A nanobody at the strand face of a DUF6894 domain-containing protein

An arginine near the end of the chain, long and positively charged, is the most distinctive feature of this site. It lies on a strand beside a second arginine and two valines, with aspartates on a neighboring strand and in a nearby loop. A binder here must satisfy charge and cover greasy surface at once. The target is a DUF6894 domain-containing protein from unclassified Bosea, and the binder is a nanobody. Residues are numbered sequentially along each chain shown, not by an antibody scheme.

Target sequence: MARFYFDTDDGTAADADDEGVDFPDRESAKNAAHAILAVMIGEKLPISDNIGLRVVVRDEYGRPFYRAGLNLEGAEIPQA

Starting nanobody: EVQLVESGGGLVQAGGSLRLSCVASGITSSSAVMAWYRQPPGNERDWVATIAGARKFYADSVKGRFTVSRDNAKNTLYLQMNSLEPEDTATYYCWDAFNDIWGQGTLVTVSS

A model of the two together, with the target as the first chain:
């Protein structure tokens, strides 16, 4: 078990994780980062054409070792 | 777009000090997580320090000698390097974690 930190940015606000969460290994922490992104995209619905979500995972020493993100890019198709 | 530019590198004698700067430009709403890395000649890029919100973290090899800080009004990240040793010779890079953006680096050479 080690403490991992999950820093997030939803395009308008960033949050540096001060608390952390314990996981058995780095792989478990990476999976948790993916789950965090899923929650974040749910909170941004129902509407935006452009959403950029990011998570950075730091180990117990504060060293970043994993980053992940989701992008939603919508556009109107020009009508002549 | 975010761009990072490091400066402040140079030649310094062992035991000396340098202050590196990393200026962010573009869309720079406060990046809550930034870091310094260094690449010694012929080696891989190594982690040096992280600033995450108000908290600061250091690799064991620099703890007590280096201090990371930032001035949000100037969009600038700093690395104060004291008690420099020849093994600190490297190109130093700043990194914006959320944007995955690296600066081009600034060379620090520490001579005996």
């Amino acid at each position: 078990m080690a403490r991992f930190y999950f820093d997030t940015d939803d395009g308008t606000a960033a949050d540096a994780d001060d608390e952390g969460v314990d996981f058995p290994d780095r792989e478990s922490a990476k999976n948790a980062a993916h789950a965090i992104l899923a929650v974040m995209i749910g909170e941004k619905l129902p509407i935006s054409d452009n959403i950029g979500l990011r998570v950075v995972v730091r180990d117990e020493y504060g060293r970043p070792f994993y980053r992940a993100g989701l992008n939603l890019e919508g556009a109107e198709i020009p009508q002549a | 777009e975010v761009q990072l530019v490091e400066s402040g590198g140079g030649l310094v004698q062992a035991g000396g000090s340098l202050r590196l700067s990393c200026v962010a430009s573009g869309i720079t709403s406060s990046s809550a997580v930034m870091a310094w890395y260094r690449q010694p000649p012929g080696n891989e890029r190594d982690w040096v320090a992280t600033i995450a919100g108000a908290r600061k973290f250091y690799a064991d090899s620099v703890k007590g000698r280096f201090t990371v800080s930032r001035d949000n009004a100037k969009n600038t990240l700093y690395l104060q390097m004291n008690s420099l040793e020849p093994e600190d010779t490297a190109t130093y890079y700043c990194w914006d974690a959320f944007n995955d953006i690296w600066g081009q680096g600034t060379l620090v050479t520490v001579s005996s």

None of the structures or effects described here has been tested experimentally; all are model-based predictions.

In the starting complex, CDR3 did much of the work. D100 of the binder formed a salt bridge with the target's R67, and the backbones of A97 and F98 hydrogen-bonded to the same arginine. The F98 ring lay against D7, T8, D9, A14, R54 and V56 of the target. W95 sat on P64, while from CDR2 T50 hydrogen-bonded to the backbone of G62, F57 covered Y61 and G62, and R55 reached the backbone of D18. This was the first working design.

The W95E/F98R/N99T variant changed three neighbors in CDR3: W95 on P64, F98 in its broad contact, and N99, which only grazed R67. With W95E/F98R/N99T in place, the binder was predicted to underperform the working design by a wide margin, and the starting sequence was kept. The modelled pose shifted: R98 brushed F23 and S28, and E95 and T99 found no lasting partner. A positive side chain probably suited a site containing R54 and R67 poorly, though the three mutations cannot be separated.

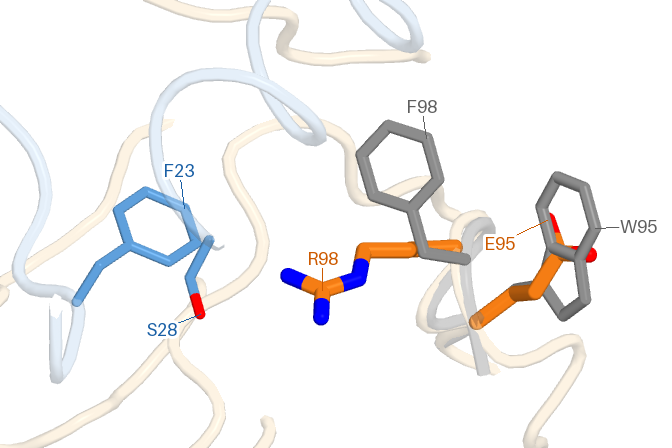
The W95E and F98R mutations, with the old binder laid onto the new pose, old side chains in gray, new ones in orange and target residues F23 and S28 in blue. In every panel, a dashed line is a polar contact in that particular model; a bond that most other predictions lack is treated as absent in the text.

F98I altered the same central residue alone, exchanging the ring for a branched aliphatic chain. In the event of F98I, predicted affinity for the target would probably decrease sharply, so F98 stayed. I98 still touched D9, R54 and V56 and kept its backbone bond to R67, but lost D7, T8 and A14. The smaller side chain likely covered too little of the surface.

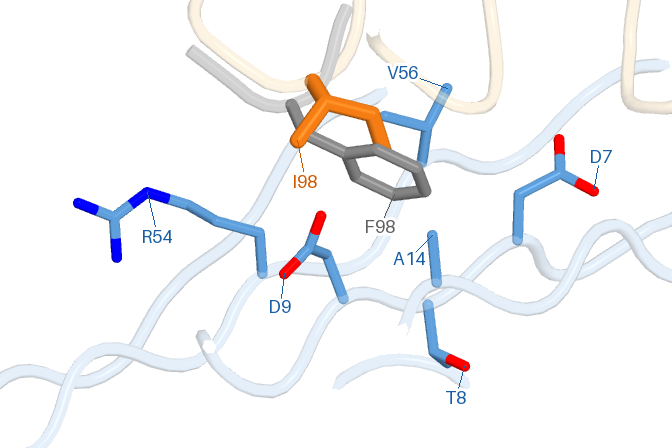
The F98I mutation beside target residues D7, T8, D9, A14, R54 and V56.

A97V enlarged the small residue next door, which touched V56 and hydrogen-bonded to R67 through its backbone. The A97V variant showed strongly reduced predicted binding to the target, and A97 was retained. V97 actually gained contacts with P64 and R67, but F98 lost its backbone bond to R67 and W47 lost G62. The added bulk may have disturbed its neighbors; more contact at one residue was not a gain overall.

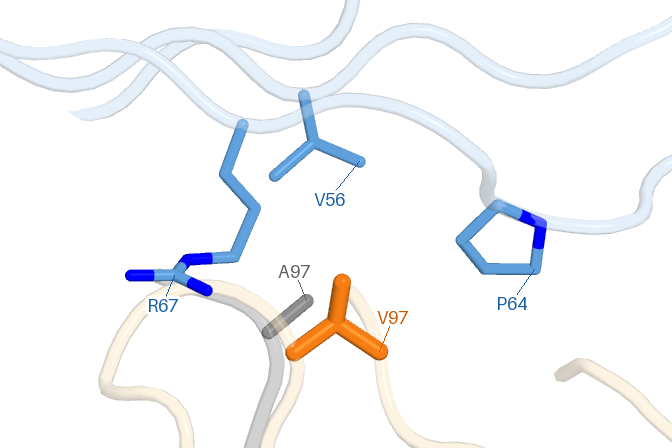
The A97V mutation beside target residues V56, P64 and R67.

A32V/A97F/F98Y joined a CDR1 mutation to two in CDR3. A32 had only skimmed A14, while A97 and F98 held the contacts already described. Against the target, the A32V/A97F/F98Y variant was predicted to perform far worse than the working design, which went forward unchanged. The model gave no placement reliable enough to read contacts from. Crowding by the large F97 is one possible cause, but the combination does not isolate it.

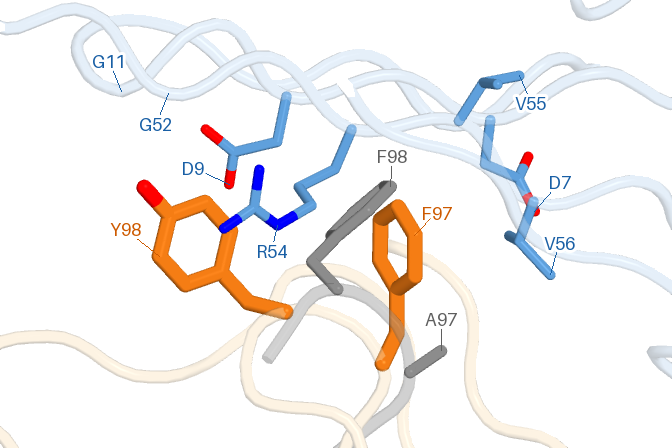
The A97F and F98Y mutations beside target residues D7, D9, G11, G52, R54, V55 and V56.

F98H kept a ring at position 98 but made it smaller and more polar than the phenylalanine that spanned D7 to V56. With F98H in place, the binder was predicted to fall far short of the working design, and F98 remained. No dependable pose emerged, so the new contacts are unknown. The greater polarity of histidine may have been a poor match for the nonpolar surface around V56.

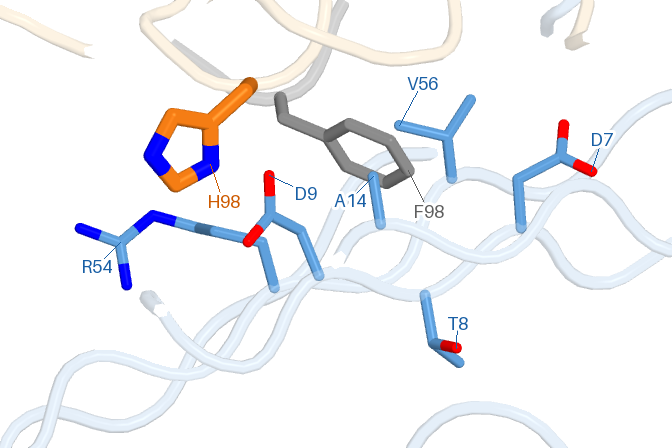
The F98H mutation beside target residues D7, T8, D9, A14, R54 and V56.

A52T/F57I/D100W touched two CDR2 positions and the acidic end of CDR3. A52 lay on R58, F57 on Y61 and G62, and D100 was paired with R67. In the event of A52T/F57I/D100W, predicted affinity would probably decrease by a large amount; none of the three was carried forward. The resulting interface could not be modelled with confidence. Losing the negative charge opposite R67 may have contributed, but the blame cannot be assigned within the trio.

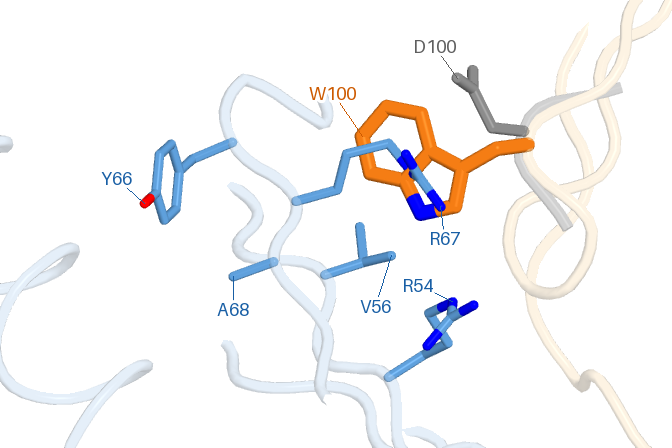
The D100W mutation, with the variant laid onto the earlier design's pose, beside target residues R54, V56, Y66, R67 and A68.

F98M put a long, flexible, nonpolar chain where the phenylalanine ring had been. The F98M variant showed reduced predicted binding to the target, a clear loss, and F98 was kept. M98 held D7, T8, D9 and V56 along with the backbone bond to R67, but gave up A14 and R54. A flexible chain probably replaced the flat, rigid ring only in part.

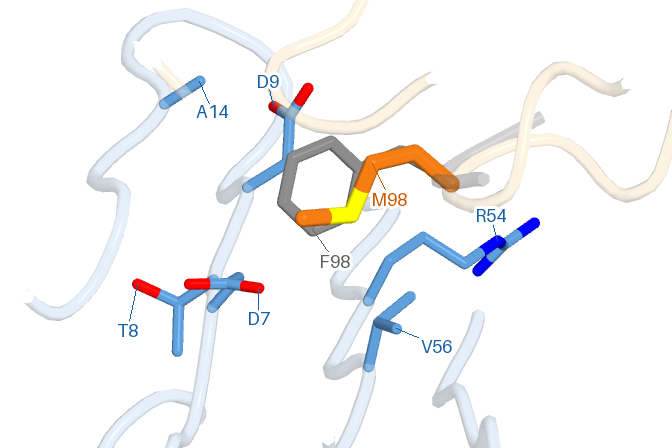
The F98M mutation beside target residues D7, T8, D9, A14, R54 and V56.

D100W, now on its own, exchanged the acidic partner of R67 for a large aromatic. Against the target, the D100W variant was predicted to perform far worse than the working design, so D100 stayed. W100 spread over R54, R67 and A68, yet the salt bridge was gone, as was the backbone bond from F98 to R67. The extra surface apparently did not repay the lost charge pairing.

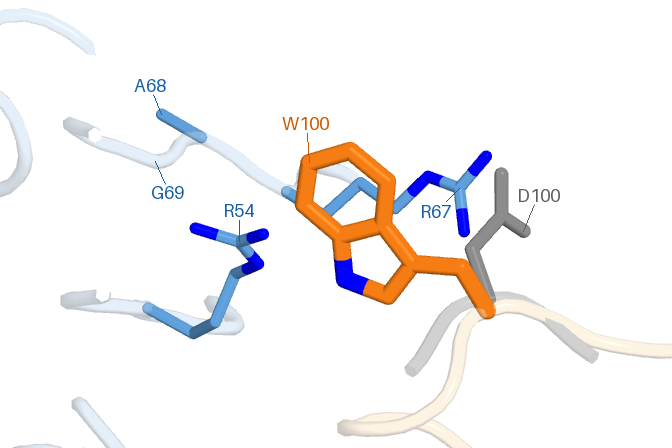
The D100W mutation beside target residues R54, R67, A68 and G69.

A32F/A52T/F98Y changed one residue in each CDR: A32, barely in reach of A14; A52, resting on R58; and F98, the central ring. With A32F/A52T/F98Y in place, the binder was predicted to outperform the working design, and all three mutations were carried forward. F32 now covered D7, T8, D9, A14, R54 and V56, the patch F98 had held. Y98 moved to R54, V56, R67, A68 and G69, and T52 hydrogen-bonded to D7. Two aromatic rings sharing the surface may explain the gain, though no single mutation can claim it.

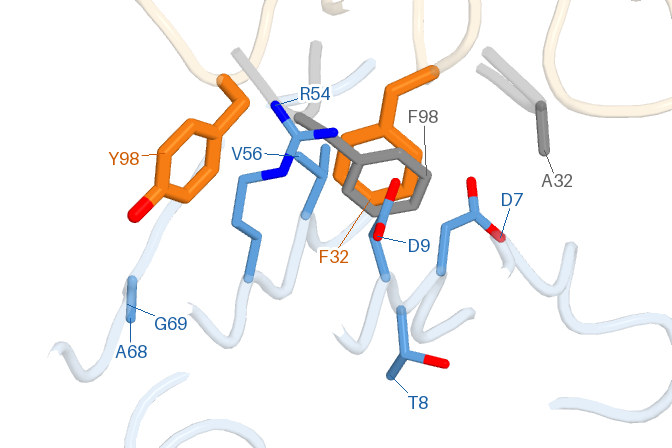
The A32F and F98Y mutations beside target residues D7, T8, D9, R54, V56, A68 and G69.

T50V/G53Y/R55K altered three CDR2 residues of this new working design. T50 bonded to the backbone of G62, G53 passed close to A16, and R55 now formed a salt bridge with D18. In the event of T50V/G53Y/R55K, predicted affinity would probably decrease greatly, and the three original residues were retained. No trustworthy pose was obtained. Valine cannot make the hydrogen bond that the T50 side chain made, which may be part of the reason, but the mutations were not tested apart.

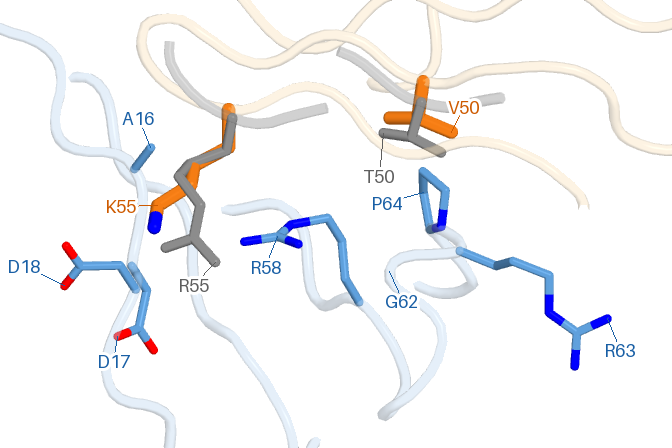
The T50V and R55K mutations beside target residues A16, D17, D18, R58, G62, R63 and P64.

R55L took away the positive charge that faced D18 and left a shorter, nonpolar chain. The R55L variant showed improved predicted binding to the target, and L55 joined the working design. It lay against A16 and D18, and T52 also came into contact with A16. This is surprising for a lost salt bridge; closer nonpolar contact with A16 may have compensated, but the contacts alone do not settle it.

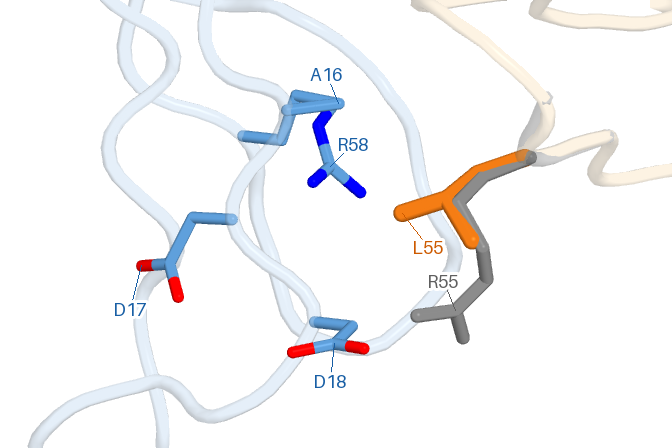
The R55L mutation beside target residues A16, D17, D18 and R58.

S30N/F32L/A97S combined two CDR1 mutations with one in CDR3. The backbone of S30 bonded to R54, F32 covered its wide patch, and A97 rested on P64. Against the target, the S30N/F32L/A97S variant was predicted to perform far worse than the working design, which was left as it was. L32 shifted toward D15 and A16, losing T8, R54 and V56, while Y98 lost V56 and R67. Leucine probably could not cover what the larger ring had, although the other two mutations may have mattered too.

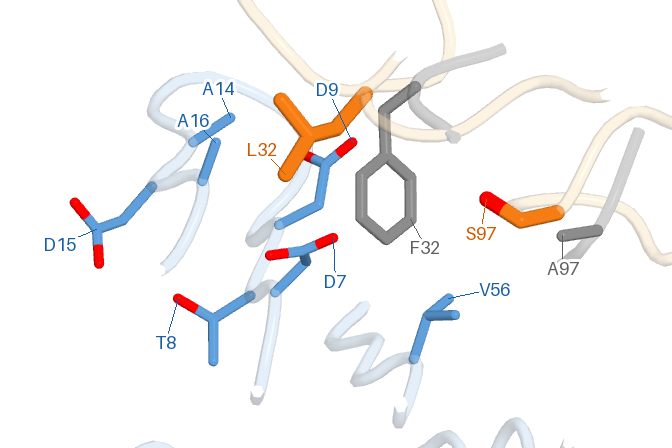
The F32L and A97S mutations beside target residues D7, T8, D9, A14, D15, A16 and V56.

S29L/S31D/L55N paired two CDR1 changes with a return to polarity at position 55. S29 had merely grazed R54, S31 had no settled partner, and L55 lay on A16 and D18. With S29L/S31D/L55N in place, the binder was predicted to outperform the working design, and all three were adopted. N55 hydrogen-bonded to D18, F32 added V55, and W47 covered G62 and P64. L29 touched nothing consistently and D31 only skimmed A14. A compact polar side chain suits an aspartate, but the gain belongs to the set.

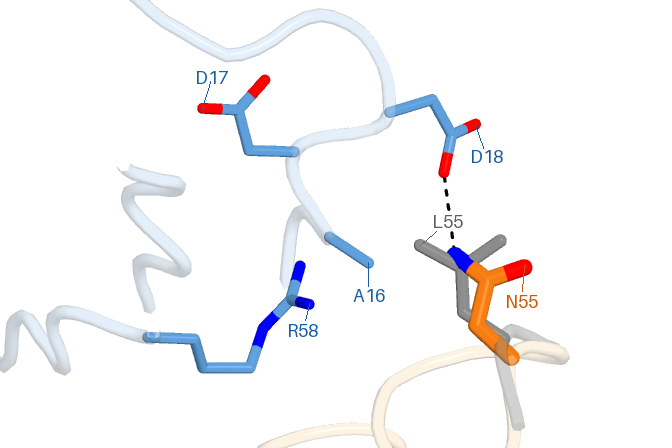
The L55N mutation beside target residues A16, D17, D18 and R58.

F32L/N55L/Y98F changed three contact residues together. F32 covered D7 to V56, N55 held D18, and the Y98 side chain bonded to the backbone of G52 while its ring met D9, G11 and R54. In the event of F32L/N55L/Y98F, predicted affinity would probably decrease substantially, and the working design kept F32, N55 and Y98. F98 moved onto D7, T8, D9, R54, V55 and V56, and L32 onto D9, A14, D15 and A16. Without its hydroxyl, residue 98 could no longer bond to G52, one plausible cost among several.

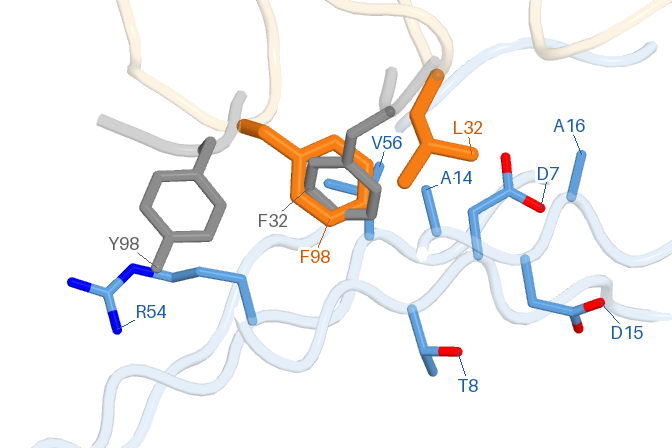
The F32L and Y98F mutations beside target residues D7, T8, A14, D15, A16, R54 and V56.

F32M/T52L/G53A replaced the CDR1 ring, the threonine bonded to D7, and the glycine that skirted A16. The F32M/T52L/G53A variant showed strongly reduced predicted binding to the target, and none of its mutations was kept. The model offered no pose worth interpreting. Leucine at 52 cannot make a side-chain hydrogen bond to D7, which may have hurt, but the loss of the F32 ring is equally possible.

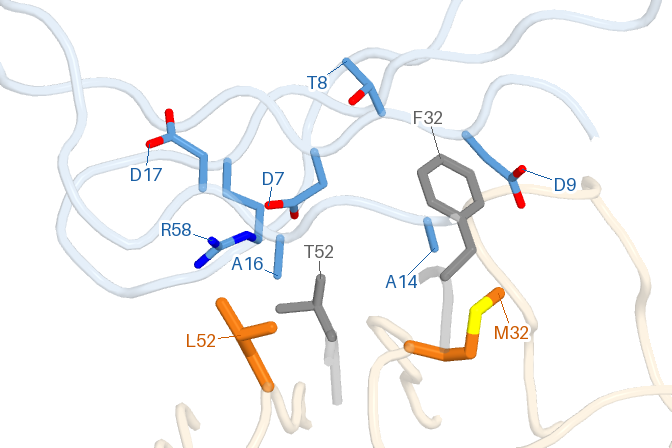
The F32M and T52L mutations beside target residues D7, T8, D9, A14, A16, D17 and R58.

F32L/T52P/N55K tested the ring, the D7 contact and the D18 contact at once. Against the target, the F32L/T52P/N55K variant was predicted to perform far worse than the working design, which again went forward intact. L32 had no stable contact, P52 kept only R58, and K55 lay against D18 without a modelled salt bridge. The lost aromatic surface and the missing bond to D7 may both have counted; their shares are unknown.

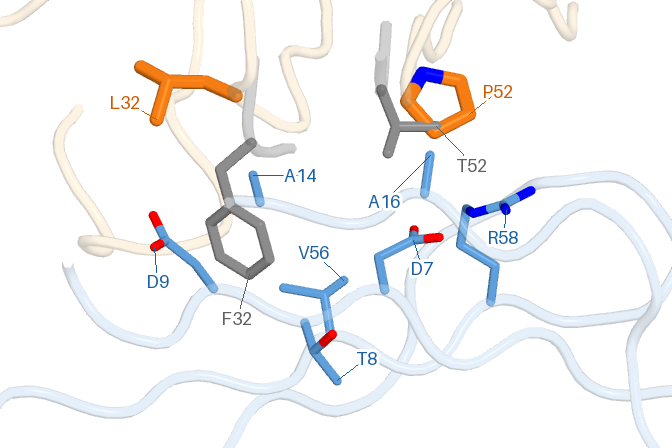
The F32L and T52P mutations beside target residues D7, T8, D9, A14, A16, V56 and R58.

N55D/F57V/A97T altered the residue bonded to D18, the ring over R58, Y61 and G62, and the alanine whose backbone held R67. With N55D/F57V/A97T in place, the binder was predicted to underperform the working design, a plain loss, and the original residues stayed. D55 only brushed A16 and D18, and V57 kept G62 alone, even as D100 regained a salt bridge with R67. Like charges at D55 and D18 probably repelled each other, though the smaller V57 may also have contributed.

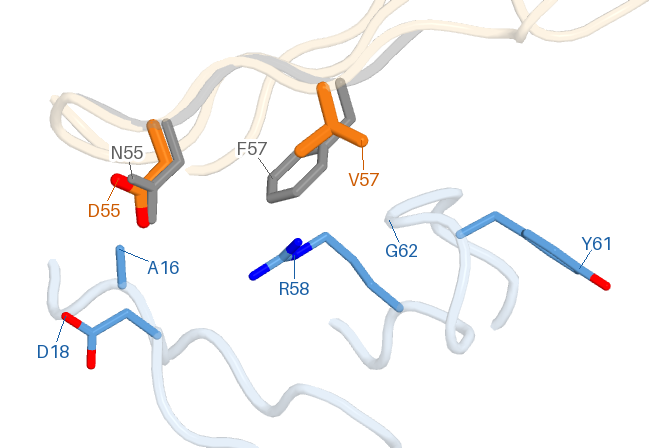
The N55D and F57V mutations beside target residues A16, D18, R58, Y61 and G62.

S30D/F32L/T50I changed S30, which lightly touched D9, the F32 ring, and T50 with its bond to the backbone of G62. In the event of S30D/F32L/T50I, predicted affinity would probably decrease markedly, and the working design stood. No reliable pose was available. Isoleucine lacks the hydroxyl that T50 used, and leucine lacks the ring, but which loss weighed more cannot be said.

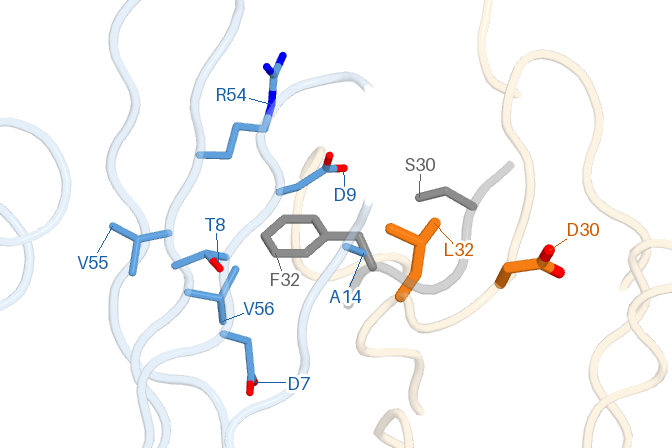
The S30D and F32L mutations beside target residues D7, T8, D9, A14, R54, V55 and V56.

The strongest design by prediction was therefore the one carrying S29L, S31D, A32F, A52T, R55N and F98Y relative to the start, and it was predicted to bind far better than the starting nanobody.

Final nanobody: EVQLVESGGGLVQAGGSLRLSCVASGITLSDFVMAWYRQPPGNERDWVATITGANKFYADSVKGRFTVSRDNAKNTLYLQMNSLEPEDTATYYCWDAYNDIWGQGTLVTVSS

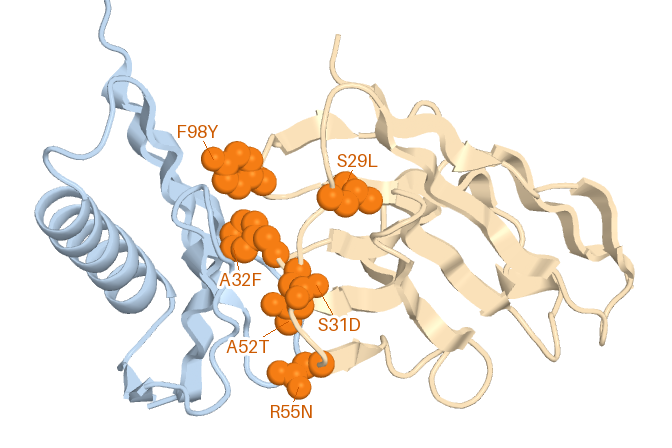
The whole final complex, with the target in pale blue, the binder in pale orange and the side chains that differ from the start as orange spheres.

The predictions favor a binder that sets two aromatic rings on the strand face. Position 32 seems to want phenylalanine, since every variant with leucine or methionine there lost, though always alongside other mutations. Position 98 wants a large aromatic: phenylalanine alone outdid isoleucine, methionine and histidine, and tyrosine served well once F32 was present. Position 97 should stay alanine, as valine alone was costly and larger or more polar residues appeared only in losing combinations. D100 is worth keeping opposite R67, because tryptophan alone was a large loss, even though the final model shows contact there rather than a salt bridge. In CDR2, threonine at 50 and 52 offers hydrogen bonds to G62 and D7, and F57 covers Y61 and its neighbors; replacements for these final residues lost, but only in company. Position 55 needs no positive charge: leucine improved on arginine, asparagine arrived with a further gain, and lysine and aspartate appeared only in losing sets. W95 on P64 is best left alone, with the same caution. Above all, the predictions advise against trading a ring for a smaller chain at the center, or adding bulk at 97 merely to gain contacts.